The binder covers a helical face of a bacterial four-helix bundle protein, where small and hydrophobic side chains lie among charged ones. It starts as an 89-residue minibinder that meets this face mainly through helices 3 and 4 and nearby loops.

Target sequence: MQGGYKDLIVWQKAKGFCVNIYKLTELFPDSEKFGLISQLRRASVSIPSNIAEGSKRNTTKDQKQFYAIAYGSGAEIETQLEISKELFSSLRLNIENLENDLVEIMKMLNKLRTTN

Starting binder: DEAVADMSDDDLIALADSDDDDDSDEFDPETSKGMVRVFRQLRGDRRVIFAFLRFFALKAELPPGAFYRLQRKLLRRLQRVARRRAARQ

All structures and binding changes here are computed, and none has been checked by measurement. Each mutant is compared with the reference, the best design so far. Residues belong to the binder unless marked as the target's.

## Mutant 1

What happens on changing valine 36 to lysine, phenylalanine 39 to leucine, arginine 43 to methionine and lysine 59 to leucine?

Prediction: The mutant binds far worse, with no reliable pose. Arg43 and Lys59 can no longer form salt bridges to the target's Glu82, Glu86 and Glu76, which may contribute.

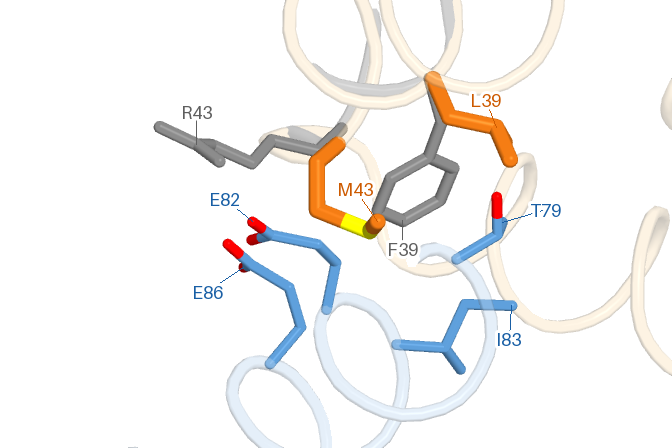
Positions 39 and 43 near target Thr79, Glu82, Ile83 and Glu86, overlaid on the reference pose, with old side chains gray, new ones orange and target residues blue. Throughout, dashed lines are the polar contacts of just the one model drawn; a bond that most other predictions lack is treated as absent in the text.

## Mutant 2

What about phenylalanine 27 to tyrosine with glutamate 30 to aspartate?

Prediction: Binding is essentially unchanged, so the reference stays. Tyr27 keeps the loop against target Ile69 and Gly72, though not Ala68, and Asp30 still pairs with target Arg113. Retaining the ring and the charge seems sufficient.

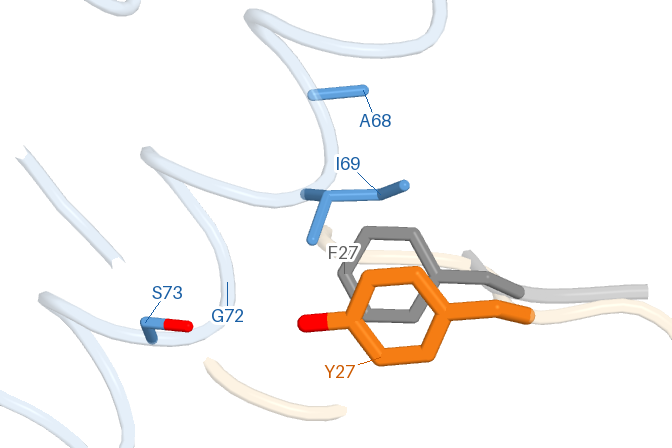
Phenylalanine 27 to tyrosine, beside target Ala68, Ile69 and Gly72.

## Mutant 3

How do phenylalanine 27 to isoleucine, arginine 43 to asparagine, phenylalanine 52 to glutamine and lysine 59 to tyrosine fare?

Prediction: The effect is strongly negative, and the placement is uncertain. Two interface rings, including Phe52 against target Thr79, disappear along with two positive charges, so no single cause stands out.

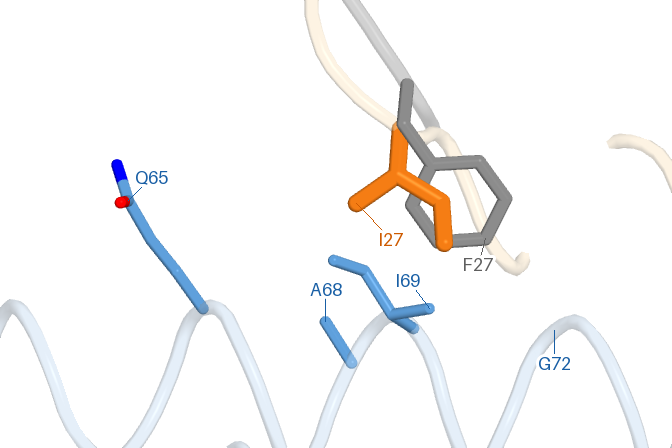
Phenylalanine 27 to isoleucine, overlaid on the reference pose near target Ala68, Ile69 and Gly72.

## Mutant 4

What follows from lysine 33 to valine and alanine 51 to leucine?

Prediction: This mutant binds better and becomes the reference. Val33 in helix 3 keeps contact with target Tyr71 but gives up Ala75 and the salt bridge to Glu78. Leu51 makes no lasting target contact, while Phe56 now reaches target Ile83. A compact hydrophobic group may suit the tyrosine ring, though neither replacement is tested alone.

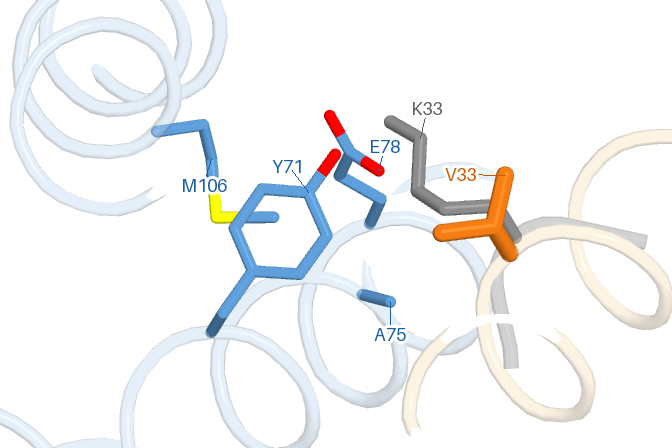
Lysine 33 to valine, near target Tyr71, Ala75 and Glu78.

## Mutant 5

What do proline 29 to glycine and arginine 43 to valine do?

Prediction: The effect is negative. Pro29 rested against target Ala68, whereas glycine only grazes Gly72 and may loosen helix 3. Val43 touches target Glu86 but cannot replace the salt bridge to Glu82.

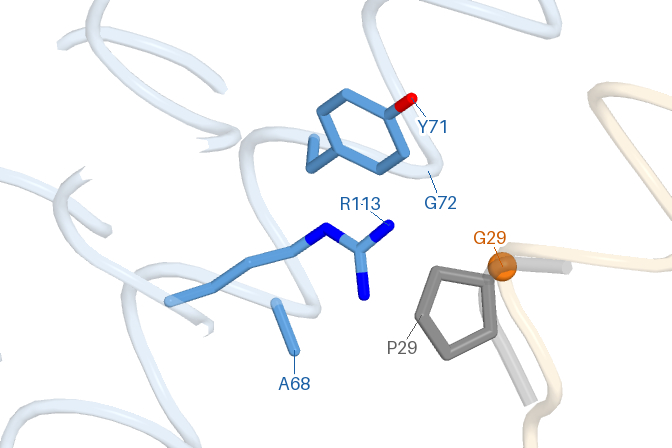
Proline 29 to glycine, near target Ala68, Tyr71 and Gly72.

## Mutant 6

What if serine 32 goes to glycine, phenylalanine 39 to leucine, arginine 43 to glutamine and phenylalanine 56 to valine?

Prediction: Binding is much worse, and no dependable complex emerges. Phe56 in helix 4 spanned target Glu76, Thr79, Gln80 and Ile83, a patch probably too broad for valine. Position 43 also loses its charge.

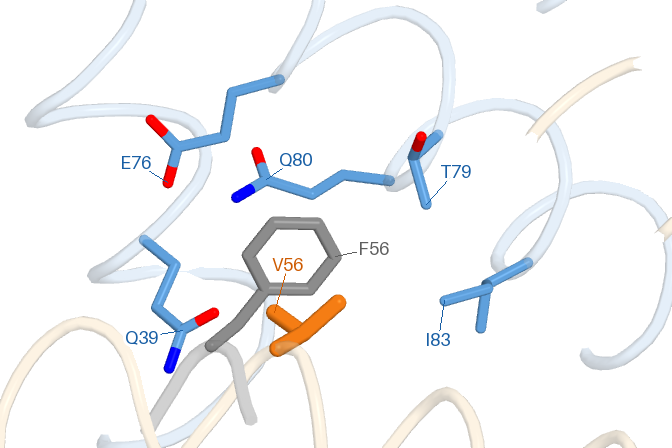
Phenylalanine 56 to valine, near target Glu76, Thr79, Gln80 and Ile83.

## Mutant 7

How about valine 33 to isoleucine, valine 36 to proline, phenylalanine 39 to leucine and isoleucine 49 to threonine?

Prediction: The mutant binds worse, although Leu39 retains phenylalanine's partners and Thr49 gains a hydrogen bond to target Glu86. Ile33 only brushes target Tyr71. Pro36 trades target Ala75 for Thr79 and may distort helix 3.

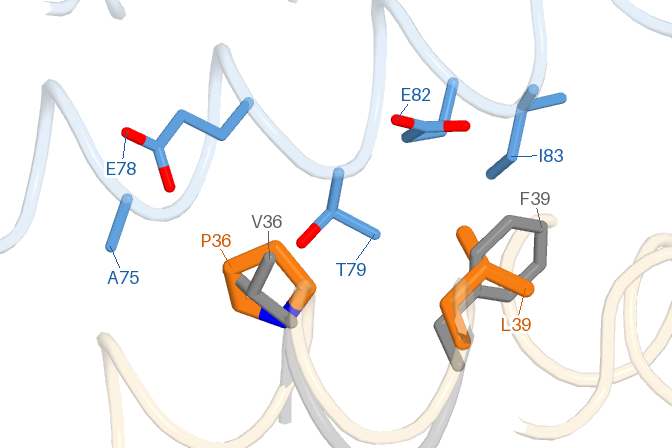
Phenylalanine 39 to leucine and valine 36 to proline, near target Ala75, Glu78, Thr79 and Ile83.

## Mutant 8

What comes of phenylalanine 27 to valine, serine 32 to tyrosine, phenylalanine 39 to proline and phenylalanine 52 to tyrosine?

Prediction: The effect is strongly negative, with the pose left unresolved. Proline may disrupt helix 3, and tyrosine may crowd the spot where Ser32 skimmed target Gly72 and Ala75.

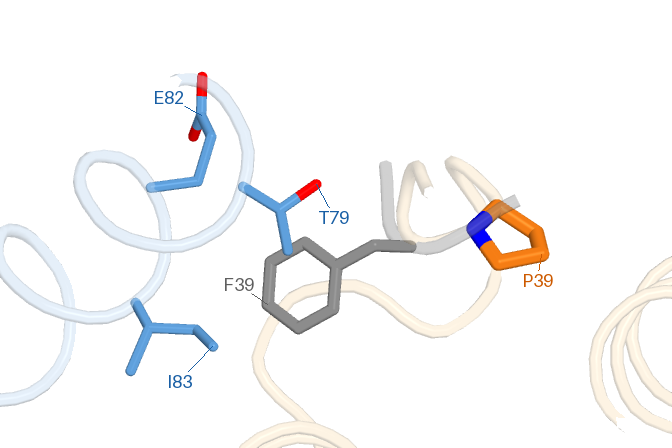
Phenylalanine 39 to proline, near target Thr79, Glu82 and Ile83.

## Mutant 9

What results from proline 29 to methionine with isoleucine 49 to tyrosine?

Prediction: Binding is far worse. Met29 still meets target Ala68, while Tyr49 contacts Ile83 instead of Glu86. Elsewhere, Glu30, Val36 and Phe56 lose target Arg113, Glu78 and Ile83, respectively, suggesting that the larger side chains shift the binder.

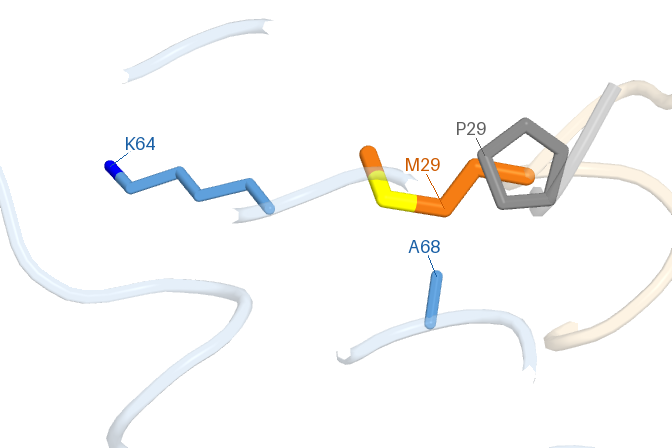
Proline 29 to methionine, near target Lys64 and Ala68, with the old binder overlaid on the new pose.

## Mutant 10

How does the binder take valine 36 to leucine, leucine 53 to phenylalanine, phenylalanine 56 to leucine and alanine 60 to glycine?

Prediction: It binds much worse. Leu56 retains only target Thr79, Phe53 keeps target Leu36 but loses Ile83, and Phe52 comes away from target Thr79. Helix 4 appears to fit less closely.

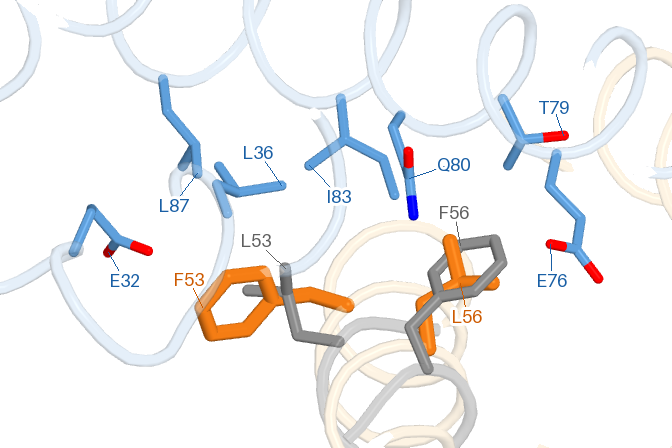
Phenylalanine 56 to leucine and leucine 53 to phenylalanine, near target Leu36, Thr79 and Ile83.

## Mutant 11

What is the effect of aspartate 9 to alanine, alanine 60 to aspartate and glutamine 71 to glutamate?

Prediction: It is positive, and all three are carried forward. Ala60 in helix 4 hardly reached target Arg42, but aspartate forms a salt bridge with it, while Phe27 loses target Gly72. The new charge pair is a plausible cause, though not isolated, since positions 9 and 71 have no stable target contact.

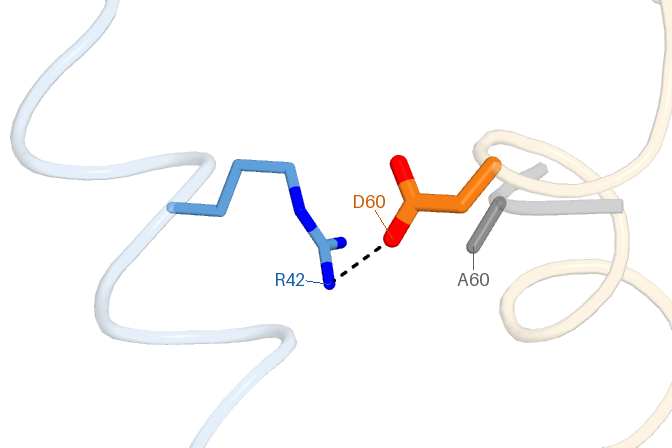
Alanine 60 to aspartate, beside target Arg42.

## Mutant 12

What about glutamate 30 to glutamine, valine 33 to alanine, isoleucine 49 to leucine and phenylalanine 52 to leucine?

Prediction: The mutant binds far worse and has no trustworthy pose. Gln30 lacks the charge that paired with target Arg113, and the smaller side chains at 33 and 52 may cover target Tyr71 and Thr79 poorly.

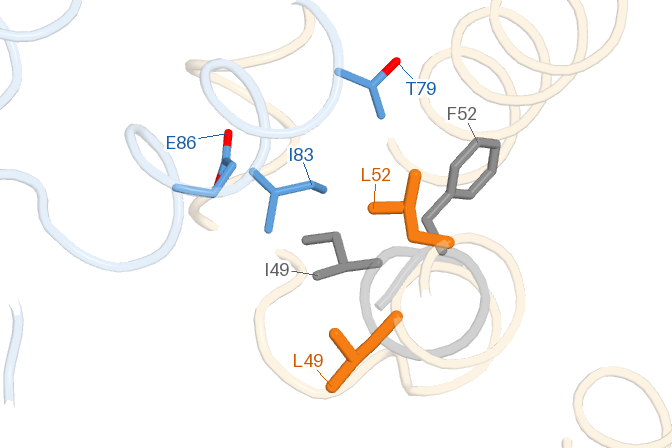
Isoleucine 49 and phenylalanine 52 to leucine, near target Thr79, Ile83 and Glu86.

## Mutant 13

What happens with threonine 31 to alanine and tyrosine 68 to histidine?

Prediction: The effect is about neutral, and neither is kept. These positions, in helices 3 and 5, make no persistent target contact before or after.

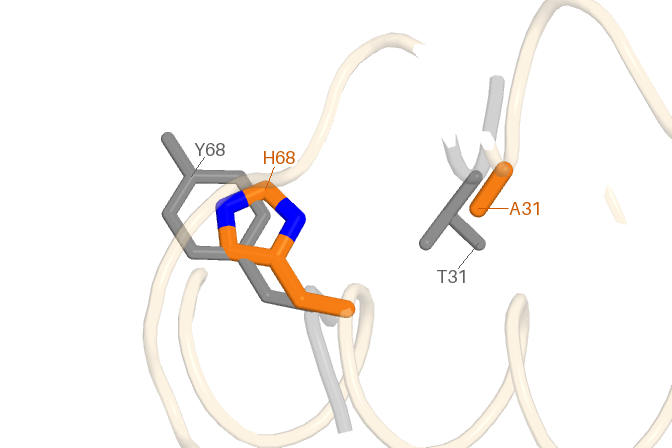
Threonine 31 to alanine and tyrosine 68 to histidine, with no target residue close enough to draw.

## Mutant 14

How do glutamate 30 to phenylalanine, isoleucine 49 to tyrosine and phenylalanine 52 to lysine turn out?

Prediction: Binding is much worse, and the binder cannot be placed reliably. Target Arg113 loses its acidic partner, and lysine puts a charge where a ring lay against target Thr79. Either could be costly, as could the bulk of Tyr49.

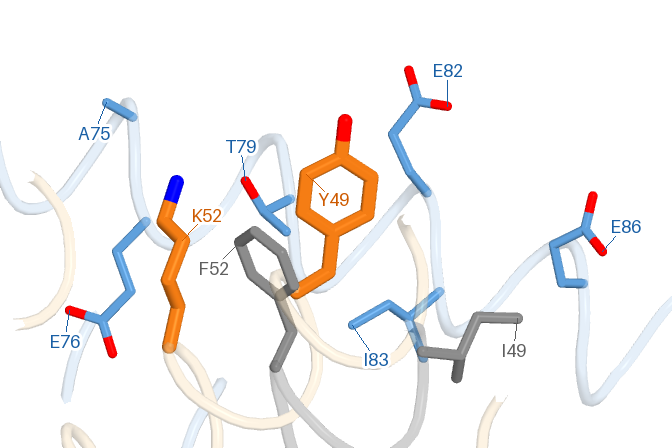
Isoleucine 49 to tyrosine and phenylalanine 52 to lysine, overlaid on the reference pose near target Thr79, Ile83 and Glu86.

## Mutant 15

What follows from serine 32 to aspartate, methionine 35 to leucine, phenylalanine 39 to leucine and lysine 59 to tyrosine?

Prediction: The effect is strongly negative, leaving the binding mode unclear. Tyr59 cannot form lysine's salt bridge with target Glu76, and Asp32 may bury a charge beside target Gly72 and Ala75.

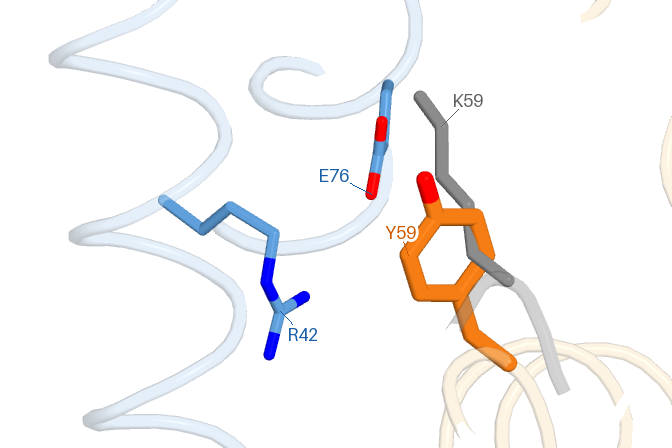
Lysine 59 to tyrosine, overlaid on the reference pose near target Arg42 and Glu76.

## Mutant 16

What if glutamate 30 goes to arginine, arginine 40 to histidine, isoleucine 49 to methionine and leucine 53 to lysine?

Prediction: The mutant binds far worse. The salt bridges from positions 30 and 40 to target Arg113 and Glu82 vanish, and position 53 leaves target Leu36. New contacts, Lys53 pairing with target Glu32 and Met49 reaching target Leu87, apparently do not compensate.

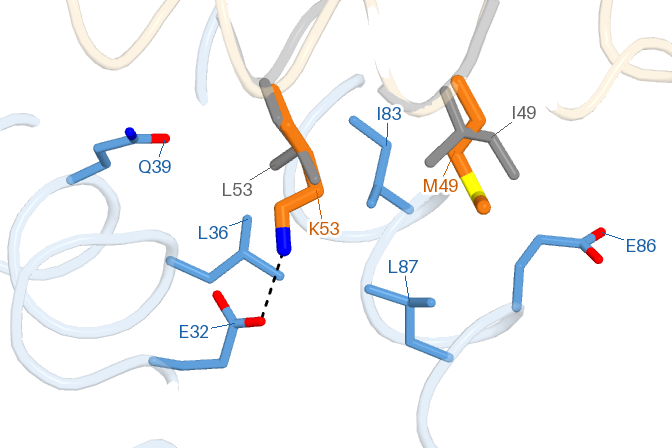
Leucine 53 to lysine and isoleucine 49 to methionine, near target Glu32, Leu36, Ile83 and Leu87.

## Mutant 17

What comes of phenylalanine 27 to tryptophan, glutamate 30 to leucine, phenylalanine 39 to isoleucine and leucine 53 to valine?

Prediction: Binding is much worse, with no convincing pose. Leu30 offers target Arg113 no countercharge, and Val53 may be too short to span target Leu36 and Ile83.

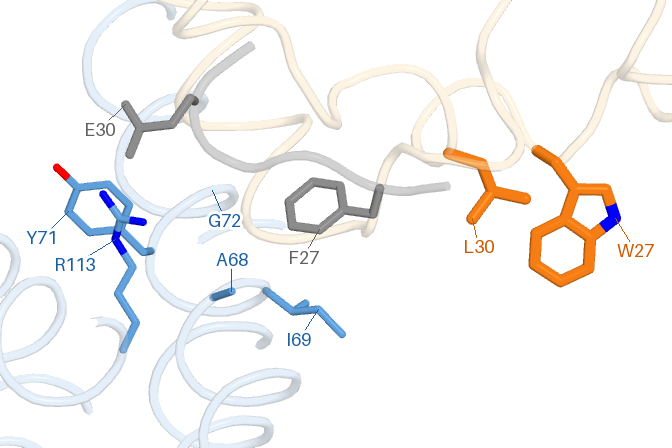
Phenylalanine 27 to tryptophan and glutamate 30 to leucine, overlaid on the reference pose near target Ala68, Ile69 and Arg113.

## Mutant 18

What do alanine 5 to valine, phenylalanine 39 to valine, alanine 66 to arginine and tyrosine 68 to histidine do?

Prediction: The effect is positive, and this becomes the reference. Val39 keeps target Thr79, Glu82 and Ile83, so a ring seems unnecessary here. The other three make no lasting target contact, and Arg43 now lies near the like-charged target Lys85. The contacts do not explain the gain.

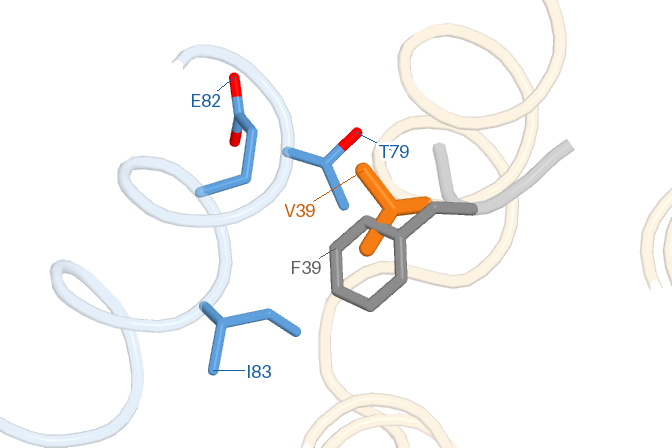
Phenylalanine 39 to valine, near target Thr79, Glu82 and Ile83.

## What the target wants

The best design combines the replacements of mutants 4, 11 and 18 and is predicted to bind far better than the start, in a confidently modelled pose.

Final binder: DEAVVDMSADDLIALADSDDDDDSDEFDPETSVGMVRVVRQLRGDRRVIFLFLRFFALKDELPPGRFHRLERKLLRRLQRVARRRAARQ

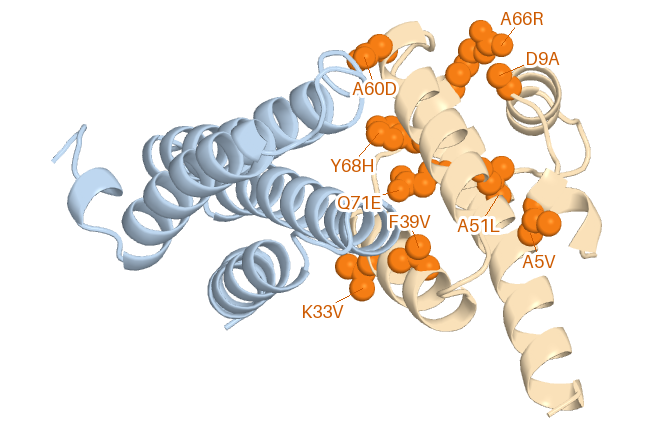
The final complex, with the target pale blue, the binder pale orange and side chains that differ from the start as orange spheres.

The predictions favor a hydrophobic center: valines at 36 and 39, Ile49, Phe52, Leu53 and Phe56 together cover target Leu36, Ala75, Thr79, Gln80, Ile83 and Leu87. Nearby, they favor phenylalanine or tyrosine at 27 against target Ile69, and compact Pro29 and Val33 against target Tyr71.

Around this center they favor opposite charges: acids at 30 and 60 for target Arg113 and Arg42, arginines at 40 and 43 for target Glu82, and Lys59 for target Glu76.

They disfavor removing those charges, shrinking Phe52 or Phe56, putting tyrosine at 49 and adding prolines within helix 3. Because every mutant combines replacements, these preferences for individual positions remain inferences.